Student: The target is tail protein X from Vibrio. Where does the minibinder sit on it?

Target: MVKQVETLPGDTVGRVLFRHFGRDDDSLEEVFWLLNPKLASRGSTYPAGLIVSLPDVPEPKTERVVTPWD

Starting binder: SERMRKLRLIQRVSDRLFASLVERIAKARGVSISDPKVHIEVNAVMNEAKKEFLKKFGKKIVSMSDKELSDLVIEEQGKKAKKHYKKVVKELQ

Here is the predicted structure of the unmutated complex.
Amino acid sequence: MVKQVETLPGDTVGRVLFRHFGRDDDSLEEVFWLLNPKLASRGSTYPAGLIVSLPDVPEPKTERVVTPWD
Amino acid sequence: SERMRKLRLIQRVSDRLFASLVERIAKARGVSISDPKVHIEVNAVMNEAKKEFLKKFGKKIVSMSDKELSDLVIEEQGKKAKKHYKKVVKELQ
């Protein structure tokens, strides 16, 4: 099952995937490109409002990132 | 190529900092993490931080281990993110 979402200003593939799934890995990106073949020729960042298709994947695991906020 | 792999690693770490900064600013302003104004603002901050990072360290990234590179991205780009967040909090007072 495929879900469609809109990009936010300045999105990259990683930002879209991490926002929606809590992770961004090679296997998830590979499926993303299979679902969105026309996006492969665009630049690395996207304008707001671009419609992209997302894979329906198992429950996302939110990865704790070491951050500067301490 | 190994350089392209390192650039993807840098982008993935940067995207996590992006998400963290968006979350903190959105919370501080009482808006959704999908707020387009916050995204425009954070995009400008993080793109500049990445550009400066690559200018300073771009020739060295292939020779660094993945852990060393990830830690360096967090330190260098994270400083820029933290500086911007402190500015946002100050402006809200």

Tutor: It covers the target's helix bearing R15 and F18, nearby loops, and W69 near the chain's end. These structures and binding outcomes are all predictions, and experiments might disagree.

Student: What does D15N+S34N do in the first round?

Tutor: It is predicted to bind more weakly. Binder D15 has a hydrogen bond to target T12 and a salt bridge to target R15, while S34 only grazes target L8. Losing the charge may matter, but the variant cannot be placed reliably. The starting design remains the incumbent, our best so far.

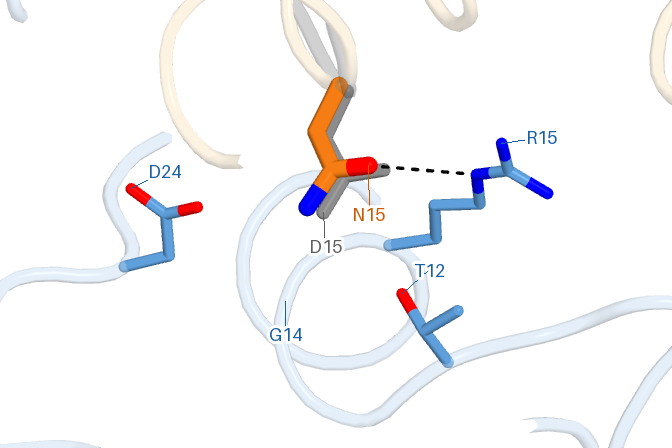
D15N beside target T12, G14, R15 and D24, with the old side chain gray, the new one orange and target residues blue. Dashes in these pictures mark polar contacts in a single prediction; the text follows the consensus of the predictions, so the two can differ.

Student: And Q11N+I74M?

Tutor: Predicted binding is about the same, so neither is kept. Binder position 11 loses its faint contact with target T12 and R15. Methionine at 74 reaches past target V66 to T67 and P68, but only brushes them.

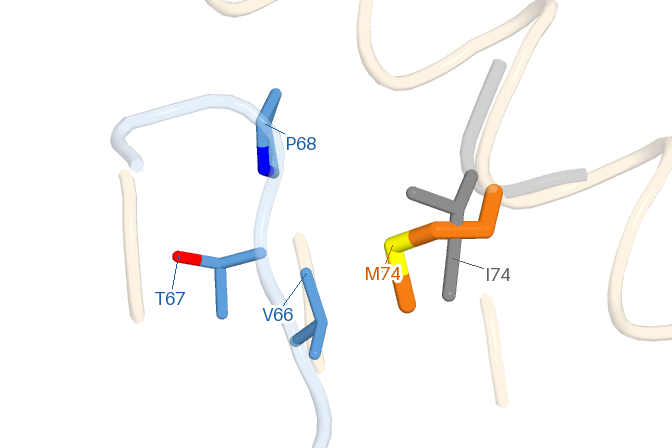
I74M near target V66, T67 and P68.

Student: What about N47E?

Tutor: It is expected to bind about as well, and the incumbent stays. Glutamate turns a glancing contact with target R15 into a salt bridge, whose benefit may be offset by the cost of stripping water from both charges.

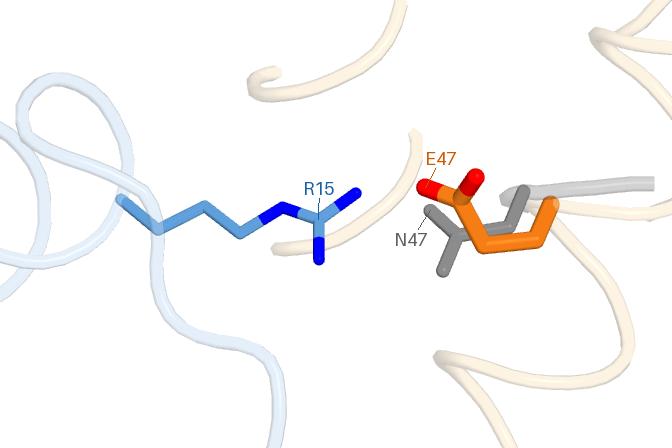
N47E with target R15.

Student: How does S34D+Y85H fare?

Tutor: Predicted binding is little changed, so the pair is dropped. Binder D34 rests against target L8. Histidine at 85 keeps tyrosine's packing with target W69 and adds a hydrogen bond, but binder S20 loses its own bond to that tryptophan.

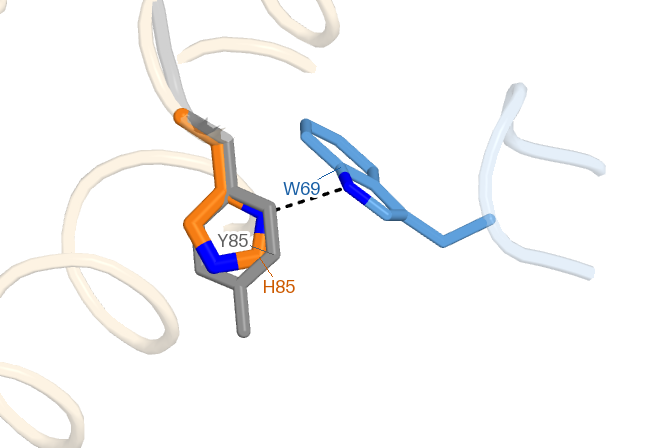
Y85H with target W69.

Student: And D15N+G58E?

Tutor: This is expected to be a weaker binder and is set aside. No dependable bound structure emerges. Binder G58 has no stable target contact to lose, so suspicion falls again on removing the charge that pairs with target R15.

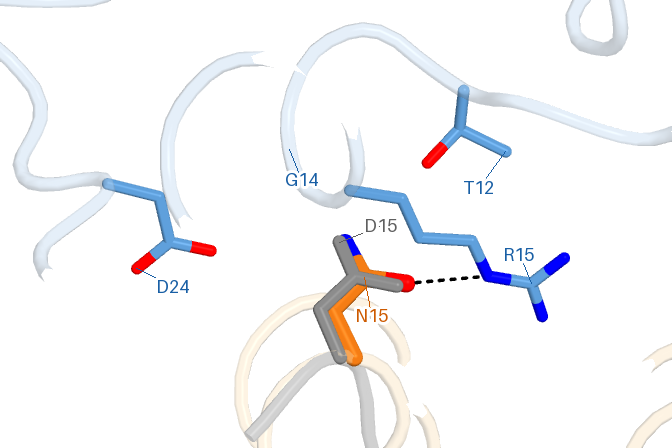
D15N among target T12, G14, R15 and D24.

Student: What happens with R12Q+I40S?

Tutor: It is predicted to bind far more tightly and becomes the incumbent. Binder R12 forms salt bridges with target D24, D26 and E29, whereas glutamine merely skims D26. Serine at 40 gives up isoleucine's packing against target P9. The binder shifts: its F18 and V22 now meet target F18, and its S34 hydrogen-bonds to the backbone of target R19. The smaller side chains may permit a better seating, though neither change can be credited alone.

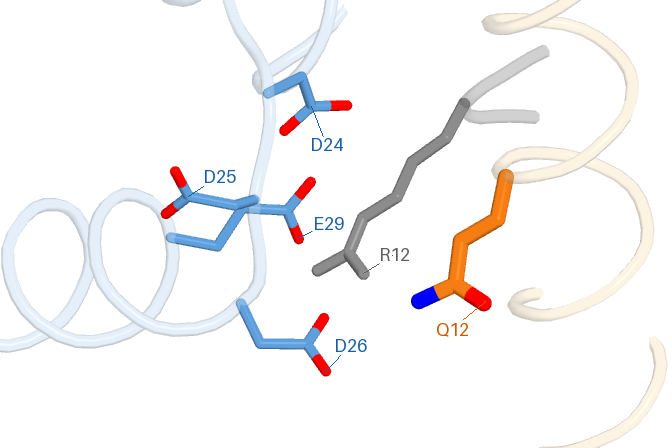
R12Q beside target D24, D25, D26 and E29.

Student: From there, what does S20A+S34N do?

Tutor: It is predicted to bind worse and is not kept. Alanine at 20 preserves the packing with target T67 and W69. Asparagine at 34 lies against target R19 but lacks serine's backbone hydrogen bond, which seems the likelier cost.

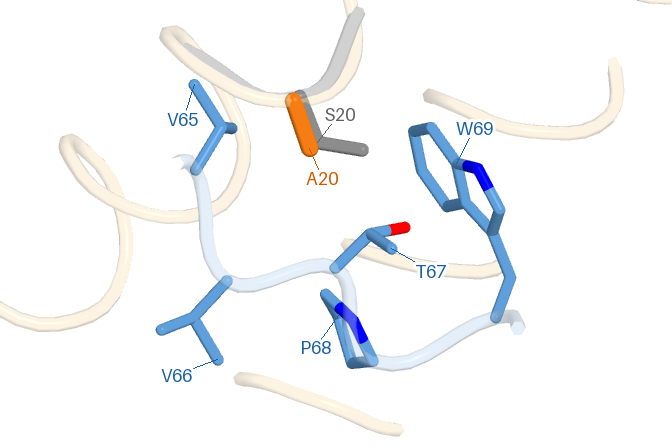
S20A along target V65 through W69.

Student: And S20A+A44P?

Tutor: This is expected to be a stronger binder, and both changes carry forward. Contact from binder position 20 to target T67 and W69 becomes lighter, binder Q11 stops packing against target T12, and position 44 has no lasting contact before or after. The contacts do not explain the gain.

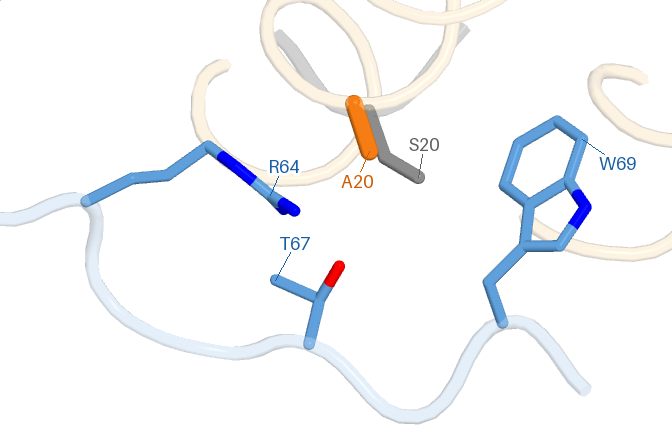
S20A near target R64, T67 and W69.

Student: What about R8Y+M46I?

Tutor: Predicted binding holds level, so the incumbent stands. Tyrosine trades a salt bridge with target E29 for a hydrogen bond, while isoleucine sits more snugly against target R15 and binder K82 gains contact with target P68. These effects may cancel.

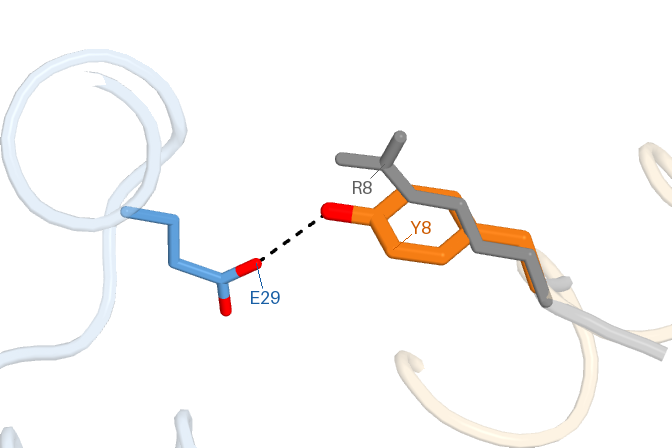
R8Y with target E29.

Student: How does the round with N47L+Y85Q go?

Tutor: The variant is predicted to bind much more weakly and is dropped. In the incumbent, binder N47 hydrogen-bonds to the target's G10 backbone and R15, which leucine's side chain cannot do. Glutamine at 85 replaces aromatic packing against target W69 with a hydrogen bond. Either loss could contribute.

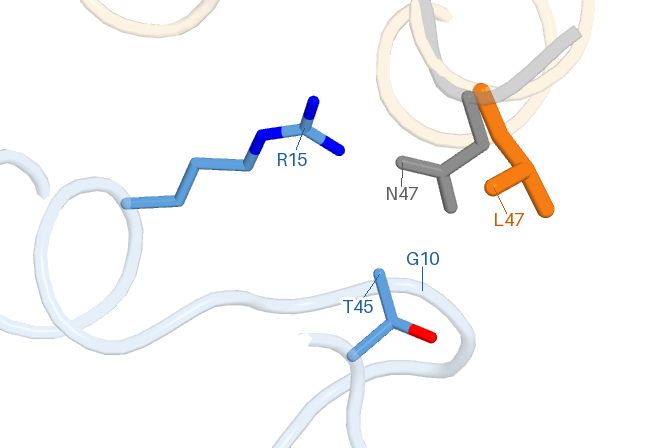
N47L near target G10, R15 and T45.

Student: And E76K alone?

Tutor: It is predicted to bind better and joins the incumbent. Neither side chain makes a persistent target contact, so direct interactions offer no explanation. Swapping an acid for a base might suit the target's overall negative charge.

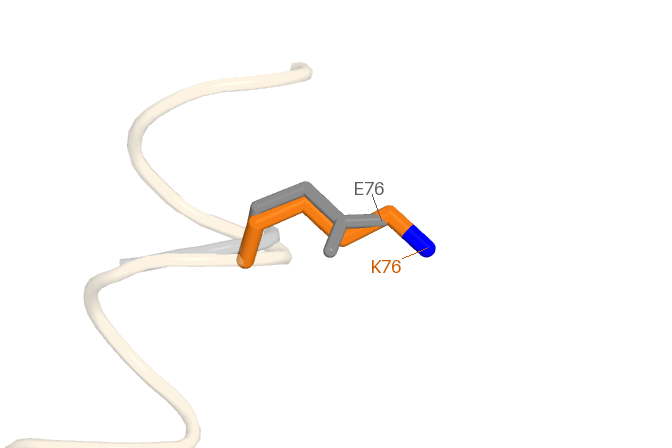
E76K, with no target residue near enough to draw.

Student: What does S34D do by itself?

Tutor: It is expected to be a much weaker binder, so serine stays. Aspartate still touches target R19 but loses the bond to its backbone, and binder K82 loses its bond to the backbone of target W69. The same change is tolerated alongside Y85H before the binder shifts, plausibly because serine has no such bond to lose there.

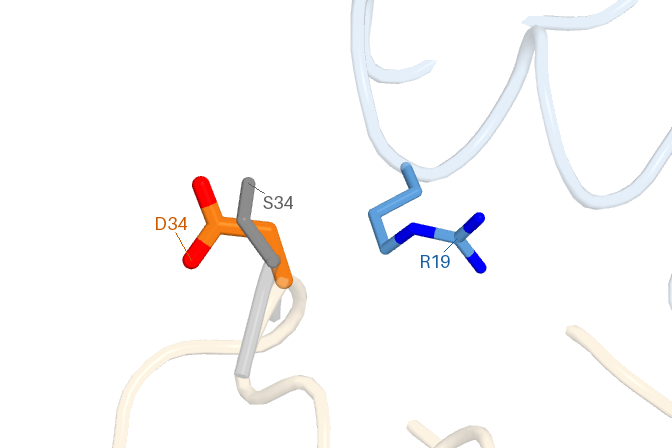
S34D with target R19.

Student: And D15N+S34D?

Tutor: It is predicted to bind far worse and is discarded. Its placement is too uncertain to describe new contacts. The pair removes the charge facing target R15 and the serine bonded to target R19, probably disturbing both anchors.

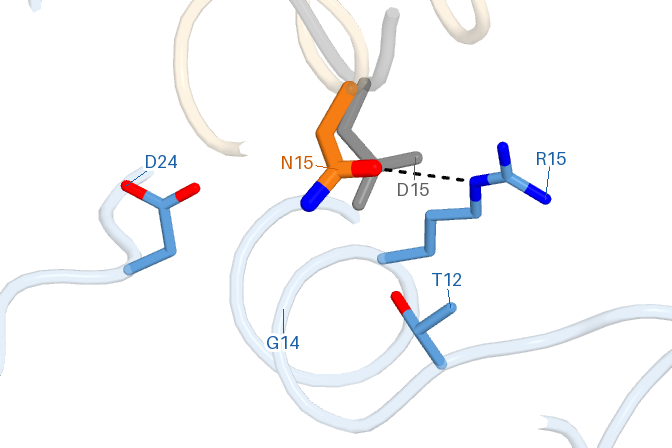
D15N near target T12, G14, R15 and D24.

Student: What about N47D?

Tutor: It is predicted to bind far more weakly, so asparagine stays. Aspartate loses the hydrogen bonds to target G10 and R15 and hardly reaches that arginine despite its opposite charge. Binder K82 also loses its backbone bond to target W69. This seating seems to need the amide, which can donate a hydrogen bond as well as accept one. The tolerated N47E belongs to the earlier seating.

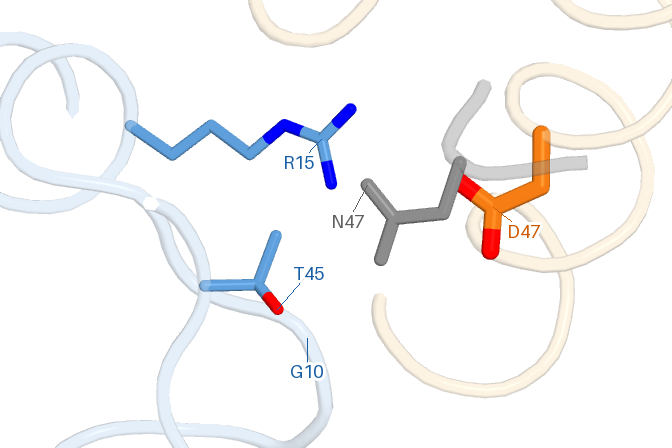
N47D beside target G10, R15 and T45.

Student: How does L21Y+K82R fare?

Tutor: It is expected to be a weaker binder, and neither change is kept. Binder L21 and K82 both press against target W69, with the lysine also bonding to its backbone. Neither replacement holds a contact, and binder A81 loses the tryptophan too. Bulkier side chains may fit poorly around that ring.

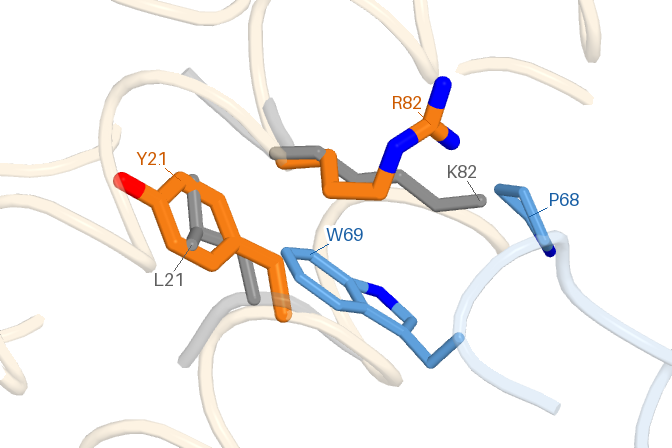
L21Y+K82R near target P68 and W69.

Student: And D15G?

Tutor: It is predicted to bind worse, leaving the incumbent in place. Glycine forfeits the hydrogen bond to target T12 and the salt bridge to target R15, and may loosen the binder's helix. A new backbone hydrogen bond between binder N43 and target R15 apparently does not compensate.

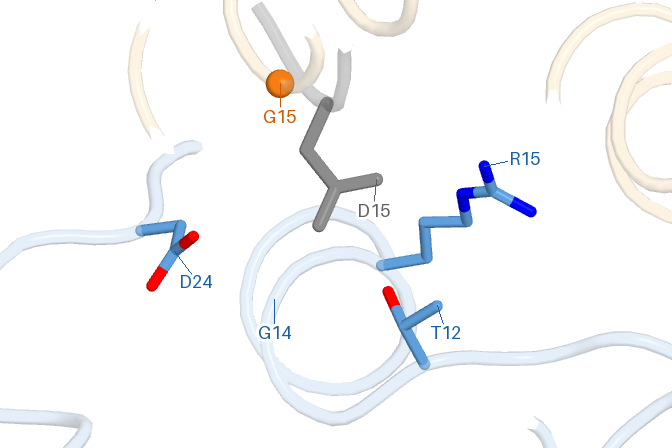
D15G among target T12, G14, R15 and D24.

Student: What happens with N43V?

Tutor: It is predicted to bind much worse and is dropped. Binder N43 hydrogen-bonds to the target's P9 backbone, D11 and R15, whereas valine retains only the packing against target G10. Binder Q12 and D15 gain contacts, but V22 and I33 leave target F18, and S34 loses its bond to target R19. The asparagine's network may therefore position much of the interface.

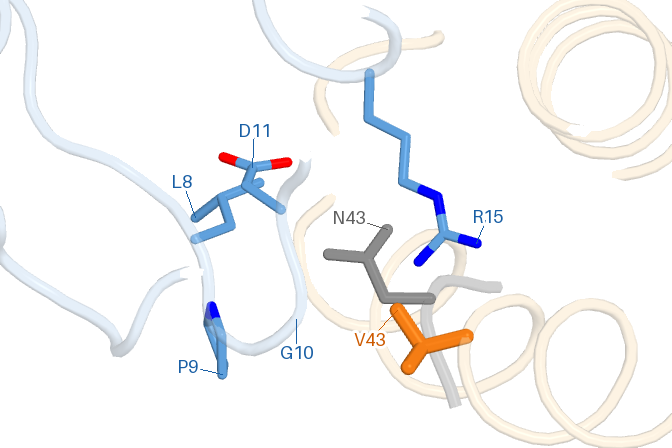
N43V beside target L8 through D11 and R15.

Student: And S34Y+N43Y?

Tutor: This is expected to be a far weaker binder, so the incumbent stands. Tyrosine at 34 keeps the backbone bond to target R19 and also reaches target H20. Tyrosine at 43 lies against target P9 and G10 without asparagine's hydrogen bonds. The binder shifts, drawing its V22 and I33 off target F18 and its P36 off target L8. Given N43V, position 43 is the likelier cause.

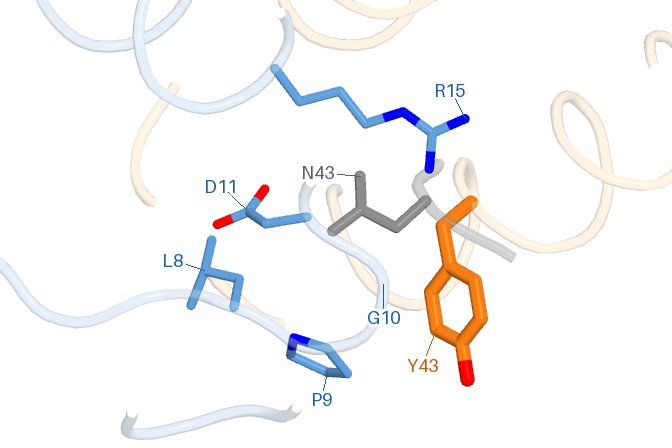
N43Y beside target L8 through D11 and R15.

Student: Which design comes out best overall?

Tutor: The one carrying R12Q+S20A+I40S+A44P+E76K. It is predicted to bind far more tightly than the start, with a confidently modelled interface.

Final binder: SERMRKLRLIQQVSDRLFAALVERIAKARGVSISDPKVHSEVNPVMNEAKKEFLKKFGKKIVSMSDKELSDLVIEKQGKKAKKHYKKVVKELQ

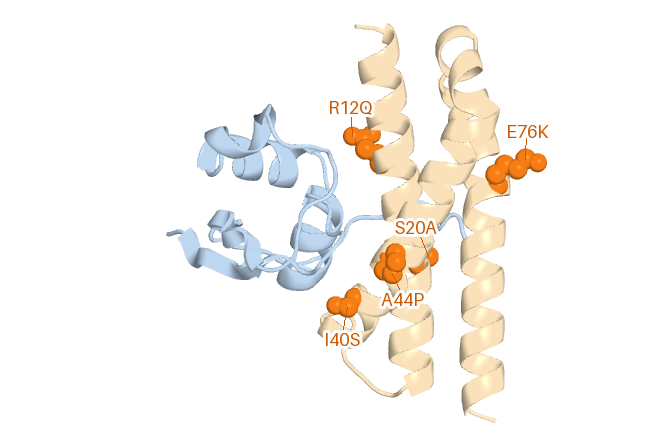
The final complex, with the target pale blue, the binder pale orange and side chains that differ from the start as orange spheres.

Student: So what does this target want from a binder?

Tutor: The predictions favor a precise polar network around target R15. It comes from an aspartate at binder position 15 and asparagines at 43 and 47, which together also bond to the target's loop from P9 to T12. Serine suits position 34, where it reaches the backbone of target R19.

They also favor nonpolar packing around two target rings. Binder F18, A19, V22 and I33 cover target F18, while binder L21, A81, K82 and Y85 surround target W69. Glutamine at 12 with serine at 40, alanine at 20 with proline at 44, and lysine at 76 are preferred despite little direct contact.

In this seating, they argue against removing the charge at 15, putting aspartate at 34, replacing the amides at 43 or 47, or enlarging 21 and 82 together. Extra salt bridges alone do not ensure tighter predicted binding.